The starting design was a nanobody of 118 residues, modelled against a DUF2267 domain-containing protein from Microvirga.

The target sequence: MLNDRLRDFIDSVAETGRVSDADVTKLQEDILKGGIASRIEVESLLALDRAVEAAESWGRVLTKLVVDFIVWNRAPQGAVSGDDALWLSTVLEISGPSPNAMNIAYGILDAAGHVDVALLDFIMRGRQQARLSQMAA

The starting nanobody: QVQLVESGGGLVQPGGSLRLSCVASGFTISDYFINWFRQAPGKEREFVAGVYPDGDTKYYADSVKGRFTVSRDDAKNTVYLQMNSLKPEDTGVYYCKRFDEETIENLWGQGTQVTVSS

Computed backbone of the complex, before any changes:
């Protein structure tokens, strides 16, 4: 279930098409002060990331919020279950290997002790896709 | 050669304290998140504590909050785990770990044994 305040924030930002530094501060320090609470909130924020132009701080805060949710705020702490890894890799794949999607995946591998096969596969495909795109250009 | 080497483990009575060290060689810890894991016999390796490069952003497993403190001294290339109020369930081999984005691999130390027993 999506938090009413988060839904209102997303609708407002999507309407303007932009996430400002002030919007990021409000999200991190007020609306999501307790962090992301559900998969639906992750999915909604990643959808917003695909839809808007964002200030520099957005990528950093988005990455921190997602890493906190998946690695630190779920059992087992410091690990990502196979189910969570499959789900998140699927959600990240919707954007393709965007800079923020790649940074989130790297941040998870940095934080977790277990090397997640689904997320490793996503990263390796993203690195390959970037390399091939440079060759075609 | 890139290494992490843990030390400071030993035998201690319940309620006692130990301080573990994780010394890095072949690289500097200044840009890396360093975390501690432990593994009891017959169990999976579990997260204990970690510290980000800023030295202030720290995470703890729920089972150790309030009893363990992680810290880093970048000048000594070392991360510490101060373990207080130790319990028998804290027994295990303690490892420190770093992740490398370029190789997509974890670097683990060899581990140090902590035994909490009367």
């Amino acid at each position: 279930m999506l938090n009413d305040r988060l839904r209102d924030f997303i609708d407002s930002v999507a309407e303007t098409g932009r996430v400002s530094d002030a919007d990021v501060t409000k999200l991190q320090e007020d609306i999501l002060k307790g962090g992301i609470a559900s998969r639906i909130e992750v999915e909604s924020l990643l959808a917003l990331d695909r839809a808007v132009e964002a200030a520099e701080s957005w990528g950093r805060v988005l990455t921190k919020l997602v890493v906190d949710f998946i690695v630190w705020n779920r059992a087992p702490q410091g690990a990502v279950s196979g189910d969570d890894a499959l789900w998140l890799s699927t959600v990240l794949e919707i954007s393709g290997p965007s800079p923020n999607a790649m940074n989130i995946a790297y941040g998870i591998l940095d934080a977790a002790g277990h090397v997640d096969v689904a997320l490793l596969d996503f990263i390796m495909r993203g690195r390959q896709q970037a390399r091939l795109s440079q060759m075609a250009a | 050669q890139v290494q992490l080497v843990e030390s400071g483990g030993g035998l201690v009575q319940p309620g006692g304290s130990l301080r573990l060290s994780c010394v890095a060689s072949g690289f500097t810890i200044s840009d890396y998140f360093i975390n501690w894991f432990r593994q009891a016999p017959g169990k999976e390796r579990e997260f204990v504590a970690g510290v980000y490069p800023d030295g202030d952003t720290k995470y703890y497993a729920d089972s150790v909050k309030g009893r363990f403190t992680v810290s880093r001294d970048d000048a000594k290339n070392t991360v510490y785990l101060q373990m207080n109020s130790l319990k028998p369930e804290d027994t295990g081999v303690y490892y420190c770990k770093r992740f490398d984005e370029e190789t997509i691999e974890n670097l683990w130390g060899q581990g140090t044994q902590v035994t909490v027993s009367s």

Residues are numbered sequentially along each chain, with no antibody numbering scheme. The nanobody sat against the target's helices and the loop following Ala111. Its CDR1 and the base of CDR3 met the target's stretch from Asp110 to Gly113, while the rest of CDR3 reached toward Tyr106, Leu120 and Arg127. CDR2 and the framework covered the target's Asp68, Trp72 and Gln77. Each candidate was compared with the reference, the best design up to that point. All structures and effects came from computation, and none was measured in an experiment.

We began with K58T in CDR2, where the binder's Lys58 had no lasting contact with the target. Introducing it lowered predicted binding sharply, and the reference stayed. The candidate could not be placed on the target with confidence. The contacts did not explain this, though a β-branched threonine may have altered the backbone beside the binder's Tyr59.

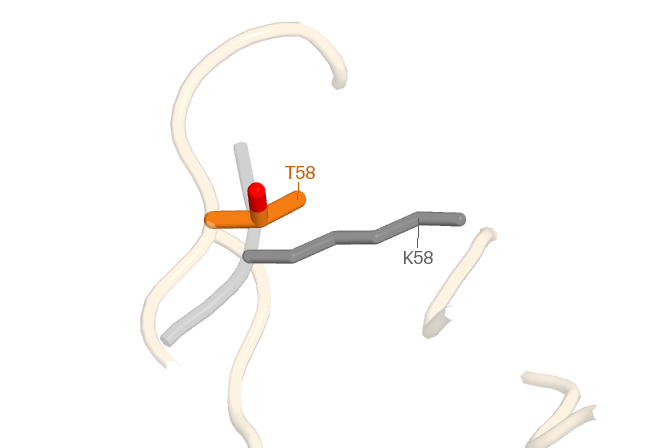
K58T, with no target residue near enough to draw; in the close-ups, old side chains are gray, new ones orange and target residues blue. Here and below, any dashes link polar atoms that lie close in one sampled model; the discussion ignores those that don't recur across predictions.

Next door we examined Y59K. The binder's Tyr59 hydrogen-bonded to the target's Lys64 and Asp68 and rested on Trp72. Predicted binding was essentially unaffected, and tyrosine was retained. The lysine formed a salt bridge with Asp68 and still lay against Trp72, but it brought positive charge close to Lys64. Attraction and repulsion may have roughly cancelled.

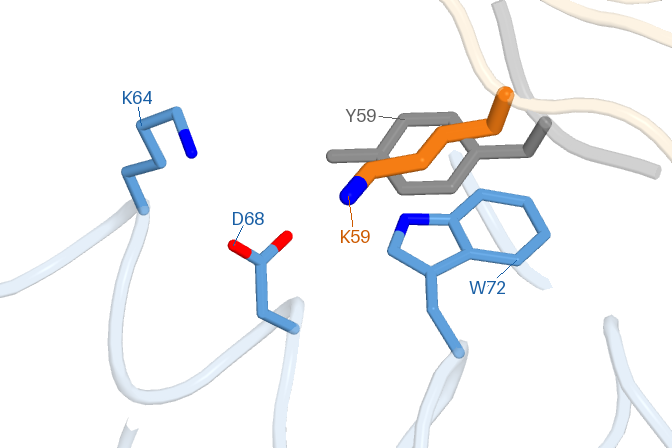
Y59K with the target's Lys64, Asp68 and Trp72.

In CDR3, N106S replaced an asparagine that hydrogen-bonded to the backbone of the target's Gly113. The computed binding call was a loss, so it was set aside. Serine, probably too short to reach, made no persistent contact. The binder's Phe47 also came away from the target's Gln77, and its Ile104 from Leu120.

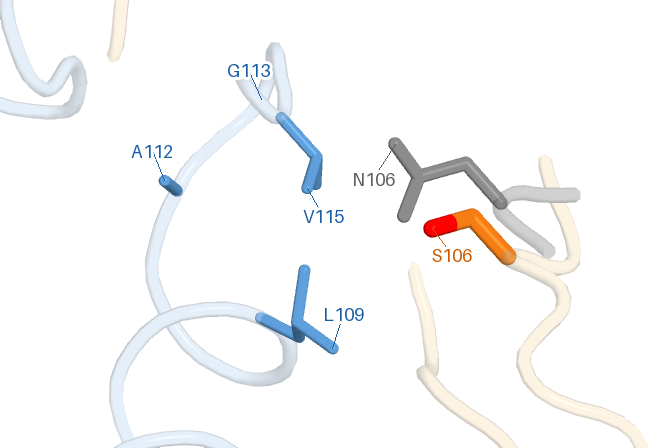
N106S with the target's Leu109, Ala112, Gly113 and Val115.

Also in CDR3 came I104L, where the binder's isoleucine lay against the target's Leu120 and Arg127. Basically, this pushed predicted binding upward, and the candidate became the reference. Leucine kept those partners and added Ile123 and Met124, while the binder's Phe99 picked up Val115. Moving the branch one carbon farther from the backbone apparently let the same greasy volume fit this helical surface more closely.

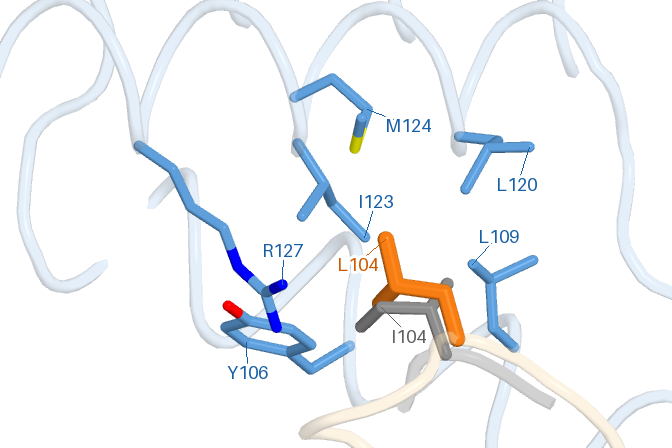
I104L with the target's Leu120, Ile123, Met124 and Arg127.

Consider K97D, at the base of CDR3, where the binder's lysine hydrogen-bonded to the backbone of the target's Asp110 and Ala112. It worsened predicted binding greatly and was dropped. The nanobody adopted a different pose, with the aspartate only grazing Gln77. Backbone carbonyls at the end of a helix welcome a positive hydrogen-bond donor, and a short acid would be expected to repel them.

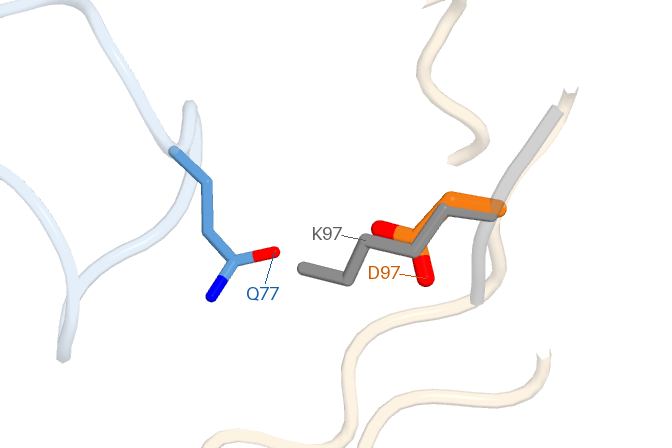
K97D with the target's Gln77, the old binder overlaid on the new pose.

Then came E101P in CDR3. The binder's Glu101 leaned on the target's Tyr106 and hydrogen-bonded through its backbone to Arg127. Introducing proline raised predicted binding, and it was carried forward alongside Leu104. Both interactions survived, so the contacts alone did not account for the gain. The acid was evidently dispensable, and proline may have stiffened the loop in a shape suited to the target.

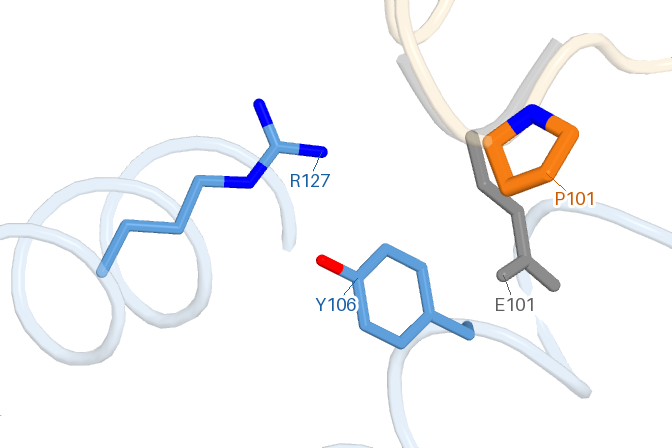
E101P with the target's Tyr106 and Arg127.

On this new reference we examined Y59K again. The binder's tyrosine still hydrogen-bonded to the target's Lys64 and Asp68, and it pressed against Asp68 and Trp72. This time predicted binding was diminished, and tyrosine stayed. Lysine paired with Asp68 and touched Trp72, but lacked the bond to Lys64. The binder's Tyr52 gained contacts with Lys64 and Asp68, and Phe33 a backbone bond to Asp110. However, its Leu104 left the target's Tyr106, and its Tyr60 lost a backbone bond to Gln77. A substitution tolerated earlier perhaps cost more once the surrounding fit had changed.

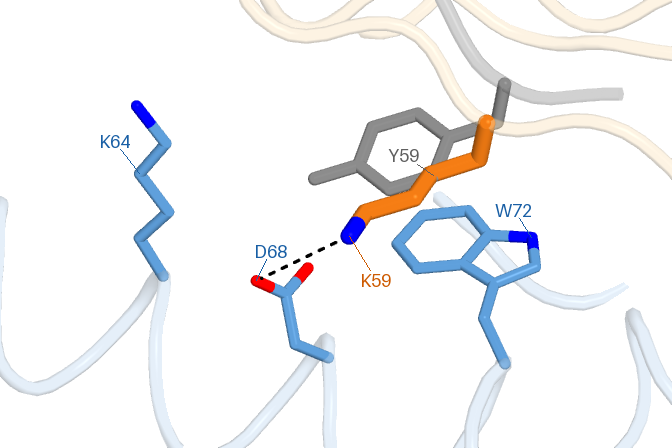
Y59K on the updated reference, with the target's Lys64, Asp68 and Trp72.

N106E returned to the binder's Asn106, which by now only brushed the target's Leu109 and the loop from Ala112 to Val115. The computed binding call was a heavy loss, and the reference stood. No reliable pose emerged. A longer, negatively charged side chain was probably hard to accommodate beside backbone carbonyls and nonpolar groups.

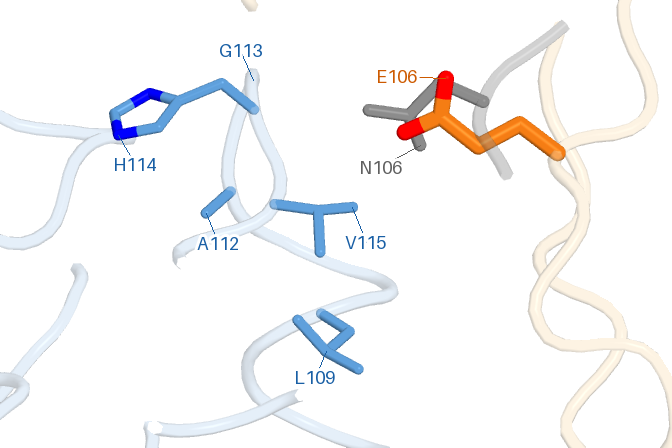
N106E with the target's Leu109, Ala112, Gly113, His114 and Val115.

With L104M, the residue replaced was the binder's leucine, nestled among the target's Tyr106, Leu120, Ile123, Met124 and Arg127. Basically, it drove predicted binding steeply downward, so leucine remained. Methionine held only Leu120 and Ile123, and a restored bond from the binder's Asn106 to Gly113 did not compensate. The patch seemed to need a particular shape, which a slender, flexible chain could not supply.

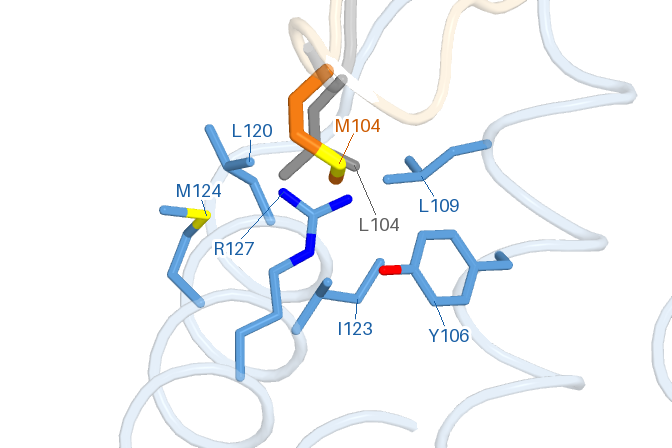
L104M with the target's Tyr106, Leu120, Ile123, Met124 and Arg127.

Consider F99Y in CDR3, where the binder's phenylalanine sat against the target's Leu109 and Asp110. It greatly worsened predicted binding and was discarded. The model found no convincing placement for the nanobody. Tyrosine adds just a hydroxyl, which suggests that the ring's tip had little room, or no partner for a polar group.

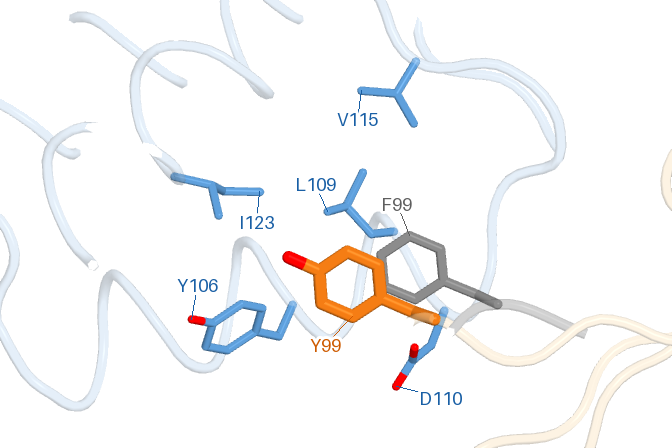
F99Y with the target's Tyr106, Leu109, Asp110, Val115 and Ile123.

In CDR1, F33H replaced a binder ring that touched the target's Trp72, Asp110 and Ala111. Introducing histidine lowered predicted binding, and the reference was unchanged. Histidine stayed against Asp110 and Ala111 and hydrogen-bonded to Asp110, but lost Trp72. The bond from the binder's Tyr60 to Gln77 also disappeared. The new hydrogen bond may not have repaid the cost of taking a polar group out of water.

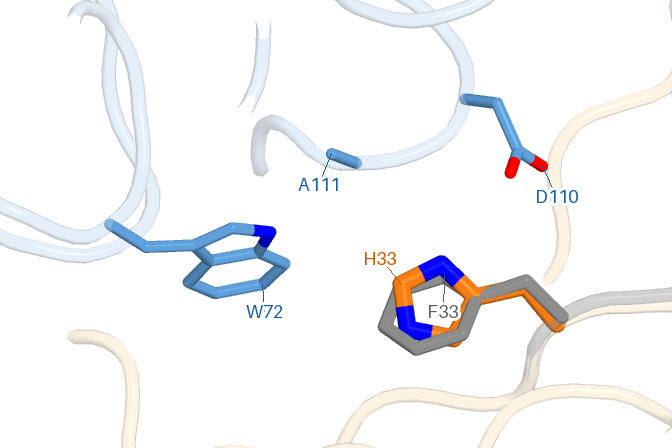
F33H with the target's Trp72, Asp110 and Ala111.

Nearby in CDR1 we examined N35D. The binder's Asn35 hydrogen-bonded to the backbone of the target's Ala111. Predicted binding was severely diminished, and asparagine was kept. The candidate had no trustworthy pose. Aspartate has almost the same shape, but it cannot ordinarily donate a hydrogen bond, so it probably confronted a carbonyl oxygen with negative charge.

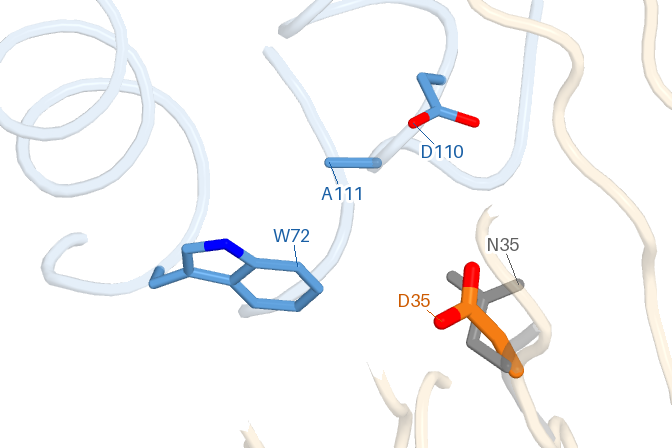
N35D overlaid on the earlier design's pose, with the target's Trp72, Asp110 and Ala111.

N106M again replaced the binder's asparagine that skimmed the target's Leu109 and the loop around Gly113. The computed binding call was a large loss, and it went no further. Methionine did settle against Gly113, His114 and Val115, but the binder's Tyr60 lost its bond to Gln77. Taken with serine and glutamate, this suggested that asparagine's modest size and neutral amide suited the spot, and that extra contact need not help.

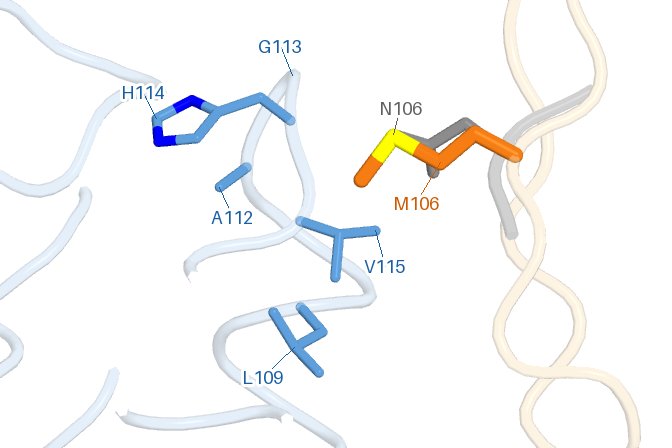
N106M with the target's Gly113, His114 and Val115.

Back in CDR2, Y52N replaced a binder tyrosine that made only glancing contact with the target's Trp72, Asp110 and Ala111. Basically, it nudged out no rival and pushed predicted binding downward, so the reference held. Asparagine had no stable contact, and the binder's Phe33 lost Ala111 while its Tyr60 lost Gln77. The large ring may have been supporting its neighbours despite touching the target so lightly.

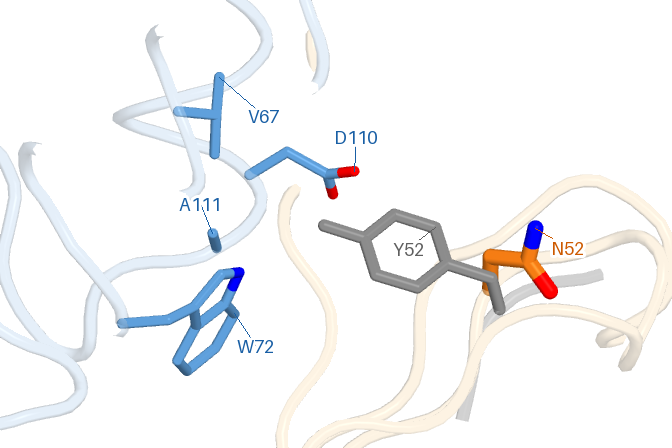
Y52N with the target's Val67, Trp72, Asp110 and Ala111.

Consider Y59F, which removed the hydroxyl from the binder tyrosine that bonded to the target's Lys64 and Asp68 and lay on Trp72. It worsened predicted binding drastically and was not kept. No dependable pose was found. Since lysine had at least held a pose, a polar tip able to engage Asp68 seemed more important here than the ring alone.

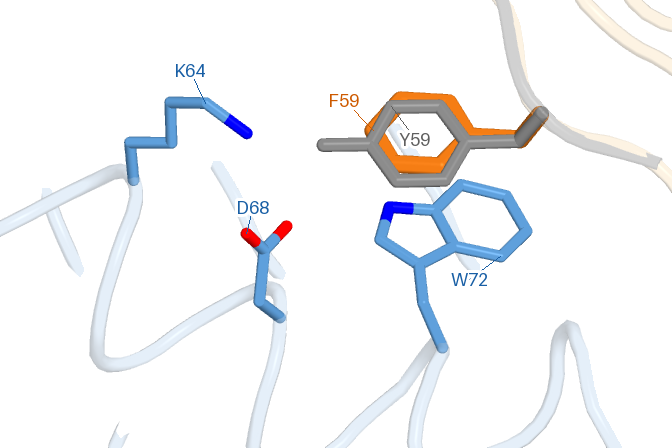
Y59F overlaid on the earlier design's pose, with the target's Lys64, Asp68 and Trp72.

L104H revisited the binder's leucine in CDR3, which lay against the target's Tyr106 and the helix from Leu120 to Arg127. Introducing histidine lowered predicted binding sharply, so leucine stayed. The complex could not be modelled with confidence. A flat, polar ring was presumably a poor match for a largely greasy patch that had already distinguished leucine from isoleucine and methionine.

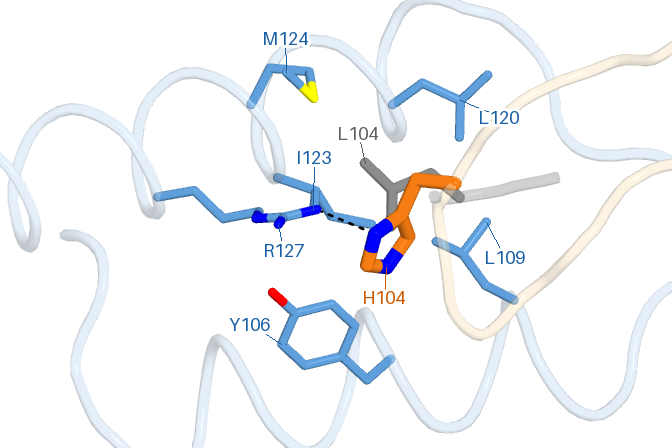
L104H with the target's Tyr106, Leu120, Ile123, Met124 and Arg127.

In CDR1 we examined F33L, replacing the binder's phenylalanine beside the target's Trp72, Asp110 and Ala111. Predicted binding was enhanced, and this candidate became the reference. Leucine kept Asp110 and Ala111 but gave up Trp72, which the binder's Tyr52 now leaned on and hydrogen-bonded to. A smaller residue that was still nonpolar may have made room for that tyrosine. Histidine had also let go of Trp72, but without bringing Tyr52 in.

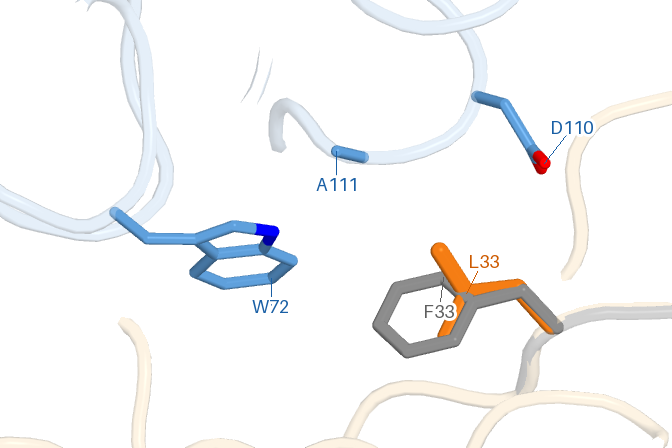
F33L with the target's Trp72, Asp110 and Ala111.

L33T then replaced the binder's new leucine, which rested on the target's Asp110 and Ala111. The computed binding call was a loss, and leucine was retained. Threonine hydrogen-bonded to Asp110 but gave up the packing. The binder's Phe99 gained Val115 and its Asn106 bonded to Gly113, while Tyr60 lost Gln77. As with histidine, a polar bond to Asp110 appeared to be worth less than a well-fitted nonpolar side chain.

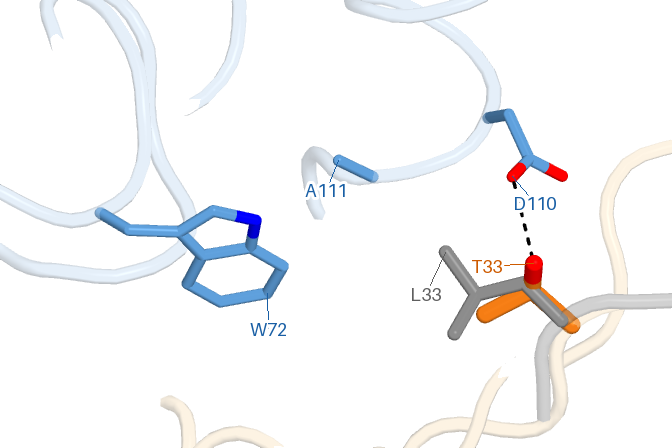
L33T with the target's Trp72, Asp110 and Ala111.

The best design overall therefore carried I104L, E101P and F33L. Its predicted binding was far better than that of the starting nanobody, and its interface was modelled with confidence.

The final sequence: QVQLVESGGGLVQPGGSLRLSCVASGFTISDYLINWFRQAPGKEREFVAGVYPDGDTKYYADSVKGRFTVSRDDAKNTVYLQMNSLKPEDTGVYYCKRFDPETLENLWGQGTQVTVSS

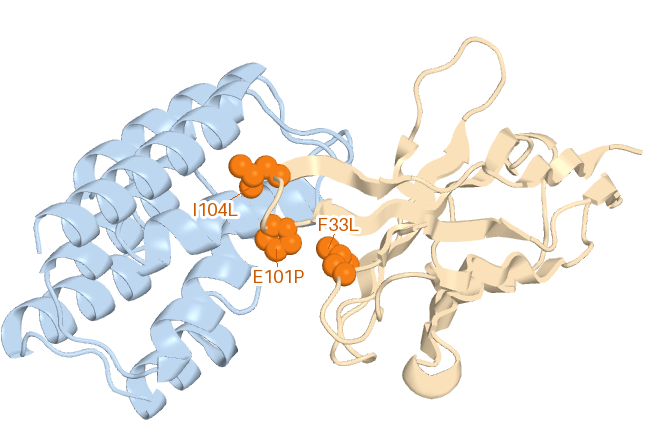
The whole final complex, with the target pale blue, the binder pale orange and the side chains that differ from the start as orange spheres.

So what did this target want from a binder? Around its Asp110 to Ala112, the predictions favored hydrogen-bond donors aimed at the backbone, namely the binder's Asn35 and Lys97, flanked by nonpolar Leu33 and Phe99. On the patch around the target's Leu120, Ile123 and Met124, they favored leucine at binder position 104, with proline at 101 against Tyr106 and the loop's backbone bonding to Arg127. Toward the target's Lys64, Asp68 and Trp72, they favored the binder's Tyr59 with its hydroxyl intact, and Tyr52 beside Trp72. The binder's framework residues Phe37, Phe47, Tyr60, Asp62 and Trp108 completed the modelled interface but were never varied.

The predictions argued against acids at binder positions 35, 97 and 106, polar replacements at 33, 99 and 104, and methionine at 104 or 106. They also favored keeping the binder's Lys58 and Asn106, although these made little or no contact. Above all, they favored nonpolar side chains of closely matched shape, set around donors that satisfied the target's exposed backbone.